Side-chain swaps in a minibinder against a FabZ family dehydratase

The target is a 3-hydroxyacyl-ACP dehydratase of the FabZ family from Acetobacteraceae: MRLETFEMLDRVTERTETRIATACRVPEESPVFEGHFPGYPLLPGVLMVEIMAQTAGWLMVERSGRTRMAVLAKVGEAKLRGQVRPGAALTAVAELIHDGSGYAVLRGELSEGTQKVAEVELTLKTFPFPVPELREAVVRRAEVLGL

The starting design is an 81-residue minibinder: GVLSLEMLKKYPGFYVPLDEKAKEDKLKLKPVPMKDDNGKDMIVLLFTIAKNGDVGILVTIAENEEEVEEIYNFVKSIVSQ

The predicted pose of the binder on its target:
């Protein structure tokens, strides 16, 4: 995981047609922690949401047979239930609620061990890959993540 | 500055880490006009992000050319900080 470049996911651990789980480890040090917060470094809530959003996006890529991609269009109700510190090992789960015409609604959850630290409803816009080189880059990244 | 929490809040998207092949392809900012699944116009934007030698692609969407310009100017203002 590299917070400053939004590389949030380390690997995919489980996937079905409607559900995906990922794992990541929050780094001990990051430029992000210098401002959030001095003397008490915490993973910002927006990055907790980003972990779940990227997890959801990968489900949608794989559901399409790698012919479509998804971008985060709307963050619904987000609940931040716990603080996340440097070094934390996290599991994210995204579960498909609705697969619509050009969009999807998913529920995201983020956990540290057995403790749920966040949950969110996500709306993704889905569409065909705009250029073949982007699809190729996404497919190579999927393989790095274990998809 | 860091390309950043402000970007995530204002223009959410999908992030793709670059590898050596994507660097060779020189994926650059390139507005790609498309139709969404409902026949409405949309524009897909690709931003190549660099920080300390690390490079990634942020993919986001815009509704029209005016919004493309606004997003471009916002990203440029953040990178130059």
């Amino acid at each position: 995981m590299r917070l400053e470049t939004f590389e949030m996911l380390d690997r995919v651990t489980e996937r079905t047609e409607t559900r995906i789980a990922t794992a990541c480890r929050v780094p001990e040090e990051s430029p992000v922690f210098e401002g959030h917060f001095p003397g008490y470094p915490l993973l910002p809530g927006v990055l907790m949401v980003e972990i779940m959003a990227q997890t959801a996006g990968w489900l949608m890529v794989e559901r399409s047979g790698r012919t479509r991609m998804a971008v985060l269009a709307k963050v619904g109700e987000a609940k931040l239930r716990g603080q996340v510190r440097p070094g934390a090992a996290l599991t994210a789960v995204a579960e498909l609620i609705h697969d619509g015409s050009g969009y999807a609604v998913l529920r995201g959850e983020l956990s540290e061990g057995t403790q749920k630290v966040a949950e969110v409803e996500l709306t993704l816009k889905t569409f065909p890959f705009p250029v073949p080189e982007l699809r190729e880059a996404v497919v190579r990244r999927a393989e790095v993540l274990g998809l | 500055g860091v390309l950043s929490l402000e970007m995530l809040k204002k223009y959410p998207g999908f992030y793709v880490p670059l590898d050596e092949k994507a660097k060779e392809d020189k994926l650059k900012l390139k507005p790609v006009p498309m139709k969404d699944d409902n026949g409405k116009d949309m524009i897909v934007l690709l931003f190549t992000i660099a920080k300390n030698g690390d490079v990634g692609i942020l993919v986001t969407i815009a509704e029209n050319e005016e919004e493309v310009e606004e997003i471009y100017n916002f990203v440029k203002s953040i990178v130059s900080q």

The site on the target includes a nonpolar patch at Pro44, Val46 and Leu47, another around Trp58, Met69 and Val71, and a largely hydrophobic stretch from Phe127 to Val138. The target also presents charged side chains, among them Arg68, Lys125, Glu50 and Glu133. All structures and binding effects here come from computation rather than measurement. Each variant is compared with the parent sequence, the best design up to that point, and its swaps carry forward only if it improves on that parent.

The L3Y, P12F, V16R variant is predicted to bind less tightly than the parent sequence. Binder Val16 lies against target Ala137 and Val138, whereas arginine keeps only Val138 and probably suits this nonpolar spot poorly. Binder Tyr3 reaches target Val46, but Phe12 only grazes target Leu72, and the binder shifts position.

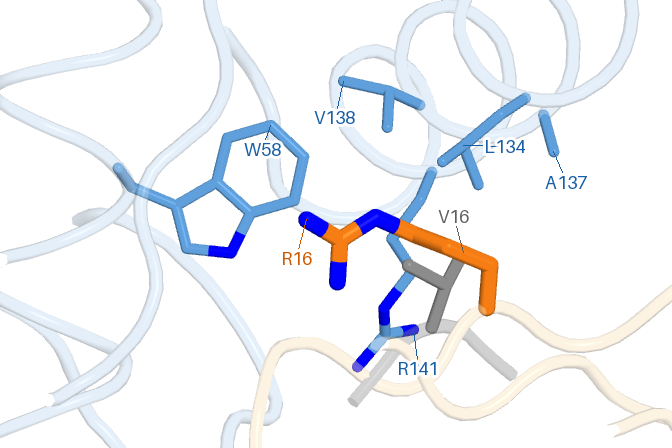
V16R is shown near target Ala137 and Val138, with the old side chain gray, the new one orange and target residues blue. In every panel, a dashed line is a polar contact in that particular model; the discussion ignores those that don't recur across predictions.

The computed verdict on D37T with L46R is greatly reduced binding. Binder Asp37 forms a salt bridge with target Arg68, which neutral threonine cannot replace. Binder Arg46 gives up leucine's hydrophobic contact with target Leu134, and the pose moves. Either loss could contribute.

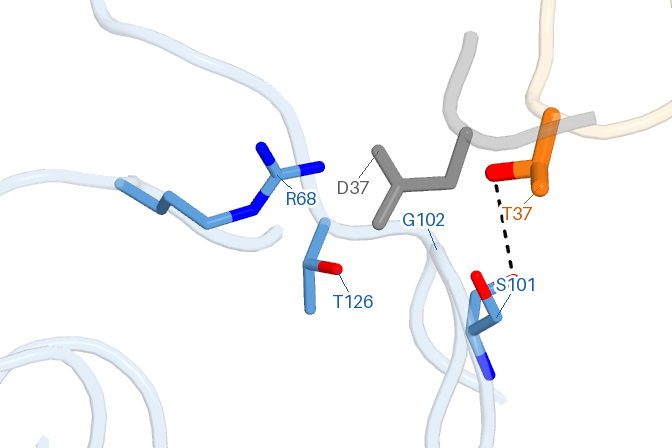
D37T is shown with target Arg68, Ser101 and Gly102.

Should the binder carry V32F, D36H and D37H, its affinity is expected to fall. The histidines stay in contact with the target but lose the aspartates' salt bridges to its Lys125 and Arg68. Binder Phe32 spreads from target Pro130 onto Val131, apparently without making up the difference.

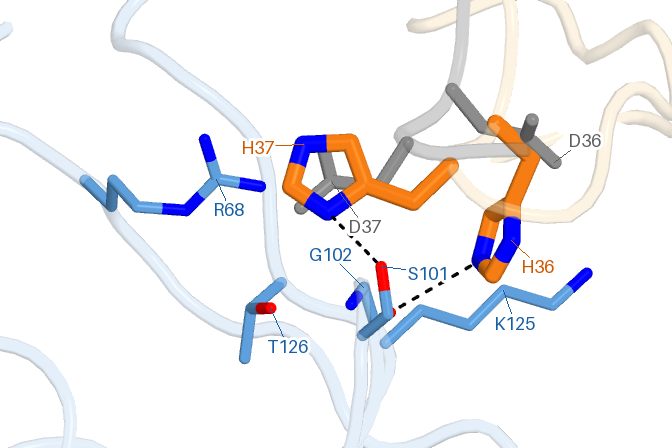
D36H and D37H appear beside target Arg68, Gly102 and Lys125.

The D25N, M42K, L46Y variant is predicted to bind far less tightly than the parent sequence. On the binder's third strand, Met42 rests on target Phe127; lysine loses that contact and brings a positive charge near target Lys125, a likely repulsion. Binder Tyr46 trades target Leu134 for Val131 and Glu133, while Asn25 has no lasting partner.

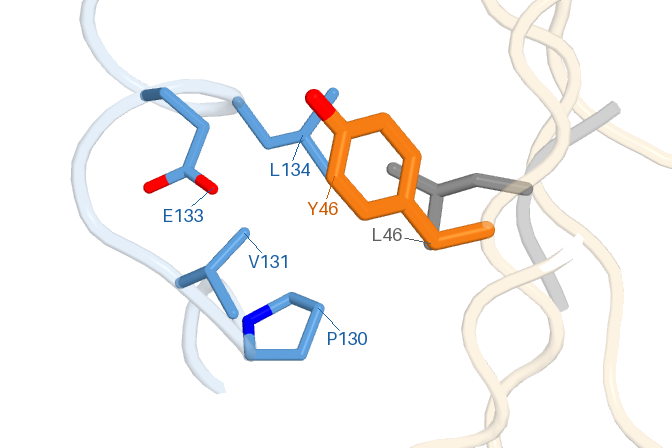
L46Y is shown with target Val131, Glu133 and Leu134.

The modelled verdict on L3D, L5M and F14I is reduced binding. Binder Leu5 covers target Pro44, Val46 and Leu47, but methionine holds only Val46. Binder Ile14 finds target Ala53 and Ala70 while losing the ring's contacts with Gly57, Trp58 and Met69, and binder Asp3 stays unengaged. Poorer hydrophobic coverage is a plausible cause.

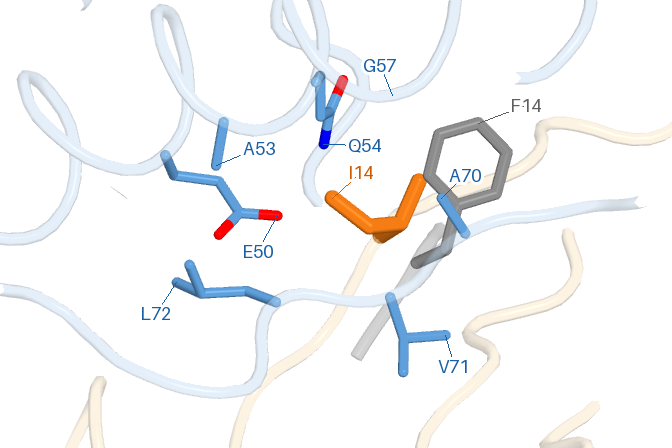
F14I appears among target Ala53, Gly57, Ala70 and Val71.

With P12G, Y15F and M34G, the binder's affinity is expected to rise. The contacts do not explain why. Binder Phe15 lacks the hydroxyl that bonded to the backbone of target Thr5, Gly34 gives up target Pro128 and Pro130, and Gly12 only brushes target Leu72. The binder settles differently, with its Met42 reaching target Lys125. This variant becomes the parent sequence.

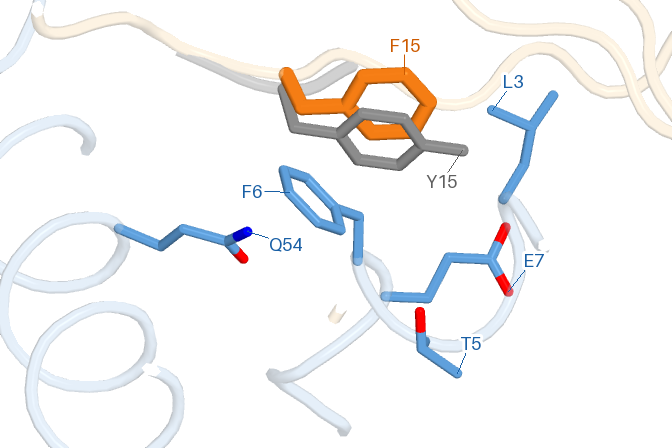
Y15F is shown with target Thr5, Phe6 and Glu7.

The D37Q, L46V, I49F variant is predicted to bind far less tightly than the new parent sequence. Binder Gln37 is polar but uncharged, so the salt bridge to target Arg68 disappears, a likely cost. Binder Val46 retains target Pro130, and Phe49 adds a contact with target Thr5.

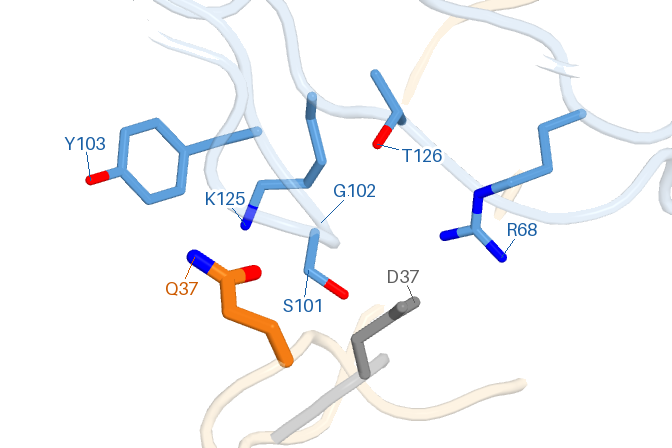
D37Q appears beside target Arg68 and Gly102.

The computed verdict on F15Y with G34M is improved binding. Both swaps restore starting residues: binder Tyr15 reaches target Glu7 as well as Phe6, and Met34 again lies on target Pro130. Both carry forward, so the parent sequence now differs from the start only by P12G. That isolates glycine as beneficial, perhaps because it allows the loop a shape that proline forbids.

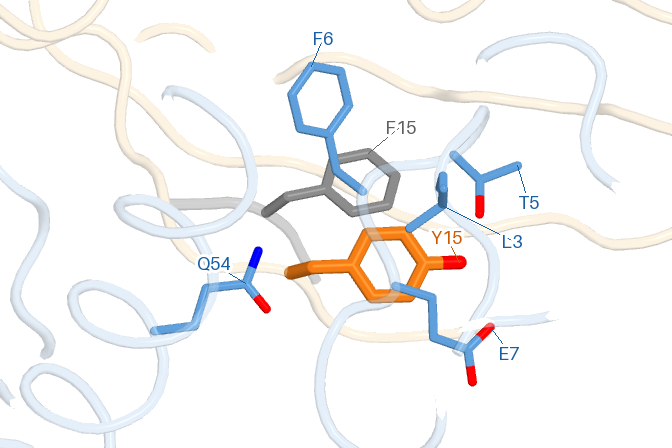
F15Y is shown with target Phe6 and Glu7.

Should the binder carry L3H, L8K and P17A, its predicted affinity holds roughly steady. Binder His3 hydrogen-bonds to the backbone of target Leu80. This may offset Lys8 losing leucine's contacts with target Gly45, Val49 and Leu80, and Ala17 drawing away from target Arg141. The parent sequence stays.

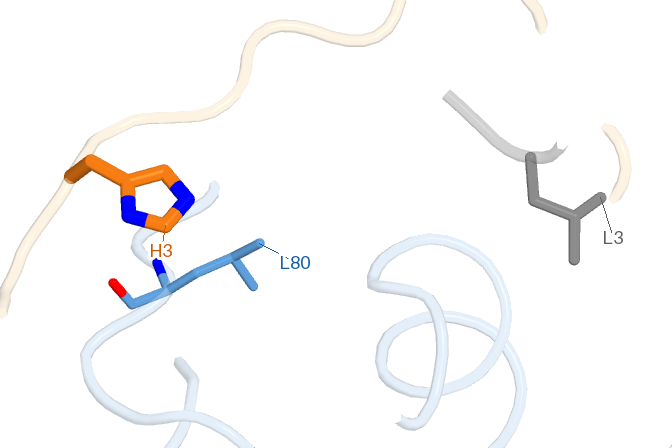
L3H appears near target Leu80, with the old binder overlaid on the new pose.

The K30R, G56L, E66K variant is predicted to bind more tightly than the parent sequence. None of the three old residues has a stable target contact. On the binder's second strand, Arg30 now lies against target Val131 and forms a salt bridge with Glu133; on its fourth, Leu56 supplies a side chain that meets target Thr5. Binder Lys66 stays off the interface. The new contacts plausibly help, though the pose also moves and no swap is tested alone. All three carry forward.

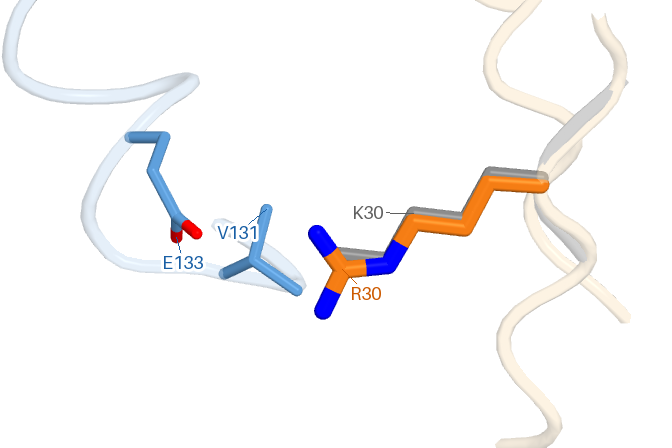
K30R appears near target Val131 and Glu133, with the old binder overlaid on the new pose.

The modelled verdict on L8I, F14Y and L18K is reduced binding. Binder Tyr14 keeps target Met69 but exchanges Trp58 for Val138, possibly because a hydroxyl fits poorly in these nonpolar surroundings. Binder Ile8 loses target Phe6, and Lys18 finds no partner.

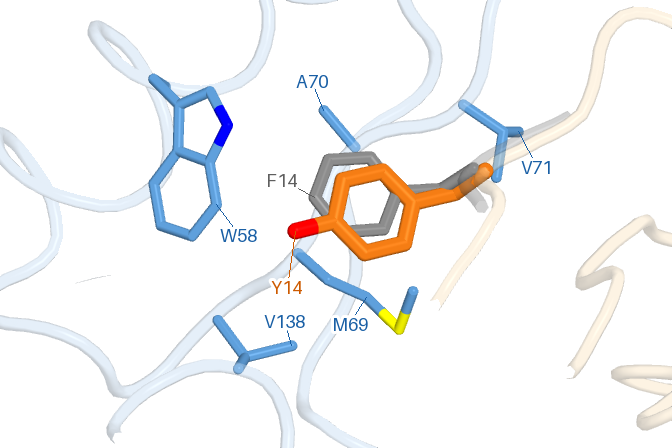
F14Y is shown with target Trp58, Met69 and Val138.

With L8V, G12W and R30G, affinity is expected to fall sharply. Removing the binder's Arg30 side chain erases both the salt bridge to target Glu133 and the contact with Val131, and the shorter Val8 loses target Glu50. Binder Trp12 gains target Val49, Leu72 and Val75, but may sacrifice glycine's backbone freedom.

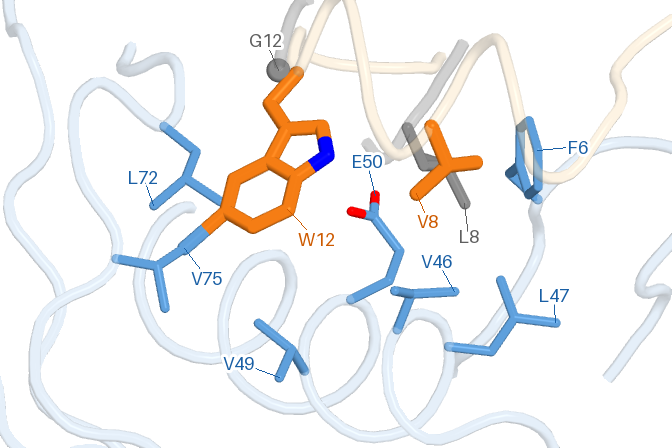
L8V and G12W appear among target Phe6, Val49, Glu50, Leu72 and Val75.

The L5Y, K9M, V16F variant is predicted to bind about as well as the parent sequence. In the binder's first helix, Tyr5 and Met9 touch the same target residues as their predecessors. Binder Phe16 extends to target Leu134 and Arg141, while binder Ile57 loses Leu134. These positions seem to have room for uncharged alternatives, but the swaps are not kept.

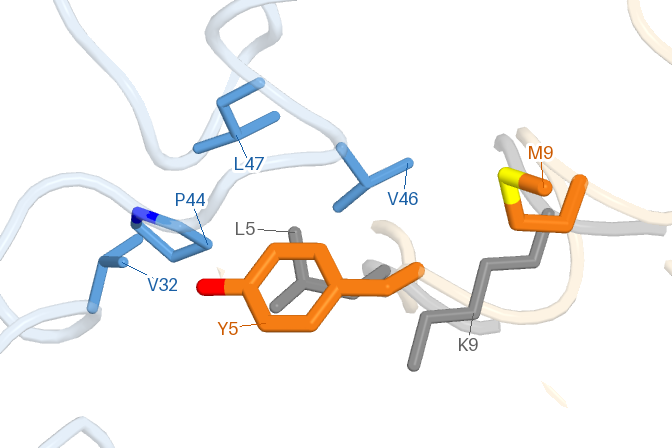
L5Y and K9M are shown with target Pro44, Val46 and Leu47.

The computed verdict on L5F, L8H and V59M is greatly reduced binding. The local contacts give little warning: binder Phe5 keeps its patch, His8 hydrogen-bonds to target Glu50, and Met59 adds target Phe127 and Pro130. However, binder Phe14 loses target Trp58 and Val16 loses target Val138, suggesting that the new side chains unsettle the first strand.

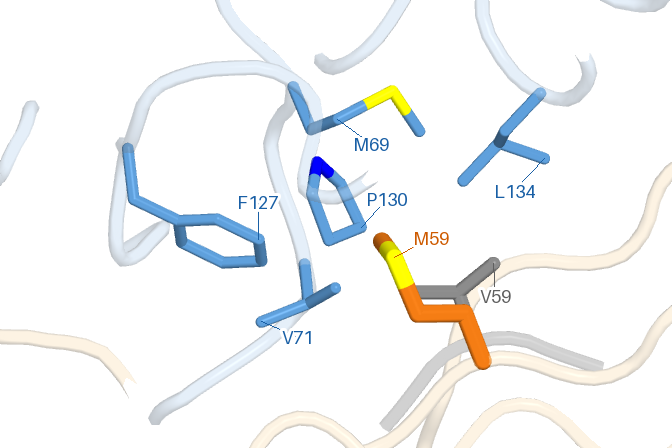
V59M appears among target Met69, Phe127, Pro130 and Leu134.

Should the binder carry F14Y and P17N, its modelled affinity falls. Binder Tyr14 again loses target Trp58, which supports a preference for the plain phenyl ring. Binder Asn17 hydrogen-bonds to target Glu7 but gives up Arg141, and binder Asp19 now sits near the like-charged Glu7.

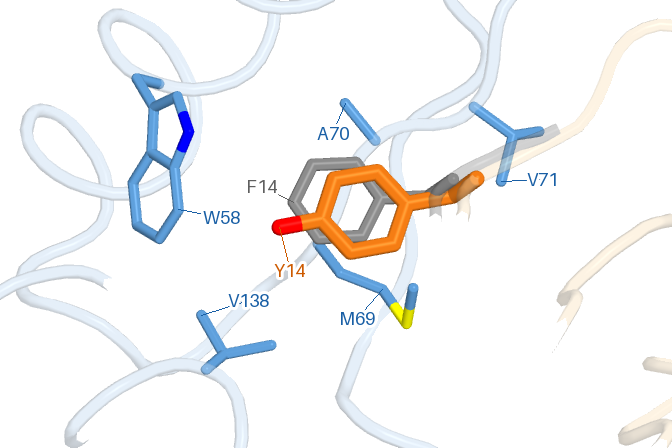
F14Y is shown with target Trp58, Met69, Val71 and Val138.

The L3V, L18F variant is predicted to bind less tightly than the parent sequence. Binder Val3 still meets target Phe6, and Phe18 only skims the surface. Apart from binder Leu46 losing target Leu134, the contacts offer little explanation.

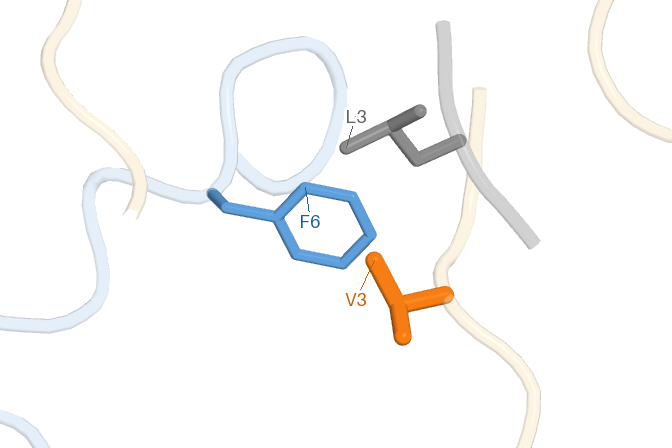
L3V appears beside target Phe6, with the old binder overlaid on the new pose.

The modelled verdict on G12M, F14W and V59F is reduced binding. Binder Met12 gains target Val49 and Leu72. Binder Trp14 keeps target Trp58 and reaches further but loses Met69, while Phe59 trades target Leu134 for Val71. The added bulk may displace contacts that already fit.

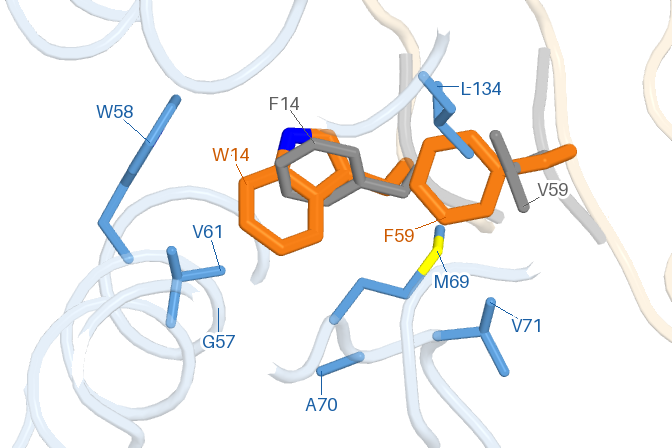
F14W and V59F are shown with target Trp58, Met69, Val71 and Leu134.

With R30L, M34A and D37S, affinity is expected to drop steeply. Binder Leu30 and Ser37 cannot maintain the salt bridges to target Glu133 and Arg68, and the short Ala34 no longer reaches target Pro128 or Pro130. The combined losses probably account for the size of the drop.

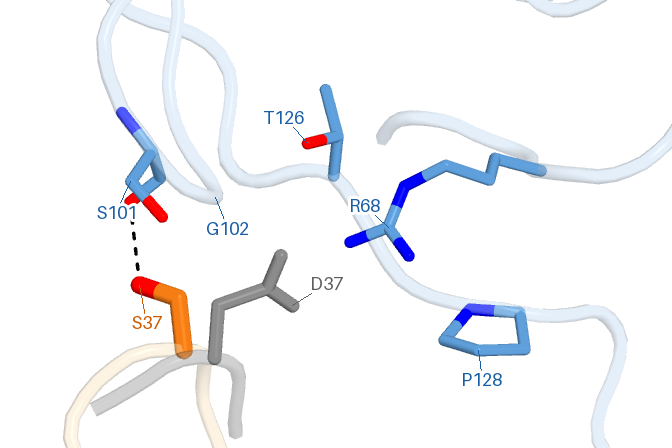
D37S appears beside target Arg68, Ser101 and Gly102.

The L8E, Y15F, L18F variant is predicted to bind less tightly than the parent sequence. Binder Glu8 loses target Phe6 and places a carboxylate near target Glu50, where repulsion is likely. Binder Phe15 keeps target Phe6 and Phe18 settles on target Ala137, but Phe14 slips off target Trp58.

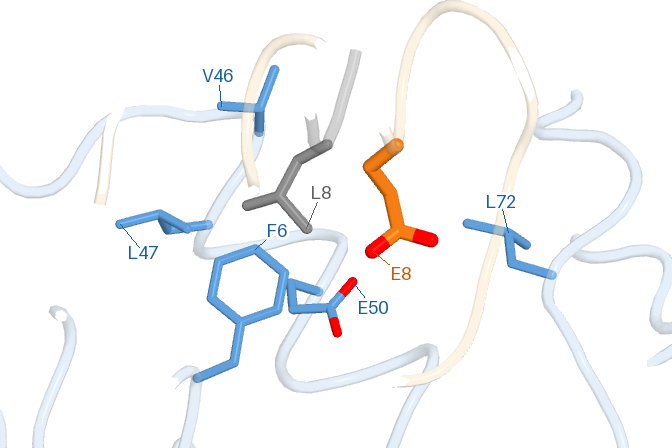
L8E is shown with target Phe6 and Glu50.

The best design overall carries P12G, K30R, G56L and E66K. Its interface is modelled with confidence, and its predicted binding is far better than that of the start. Its sequence is: GVLSLEMLKKYGGFYVPLDEKAKEDKLKLRPVPMKDDNGKDMIVLLFTIAKNGDVLILVTIAENEKEVEEIYNFVKSIVSQ

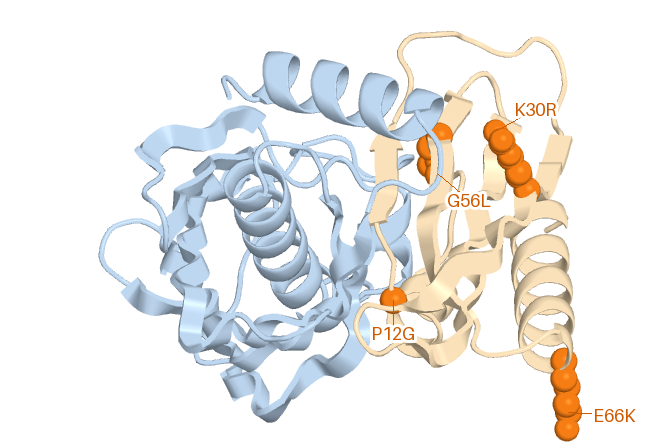
The final complex shows the target in pale blue and the binder in pale orange, with side chains that differ from the start as orange spheres.

The predictions favor a binder that covers this target's nonpolar surface with closely fitted side chains. Binder Phe14 lies on target Trp58 and Met69, Val59 on target Met69 and Leu134, and Leu46 also on Leu134. Binder Met34 and Met42 cover the target's Phe127 to Pro130 stretch, and Leu56 meets target Thr5. Binder positions 5 and 16 appear to accept either aliphatic or aromatic residues, while position 12 does best as glycine. Complementary charges complete the interface, with binder Asp37 facing target Arg68, Asp36 facing target Lys125, and Arg30 facing target Glu133.

Because the swaps come in groups, most single-position preferences remain inferences. The predictions disfavor removing those salt bridges, placing like charges beside target Glu50 or Lys125, replacing binder Phe14 or Leu46, and enlarging binder Gly12 or Val59, even when the larger residue touches more of the target.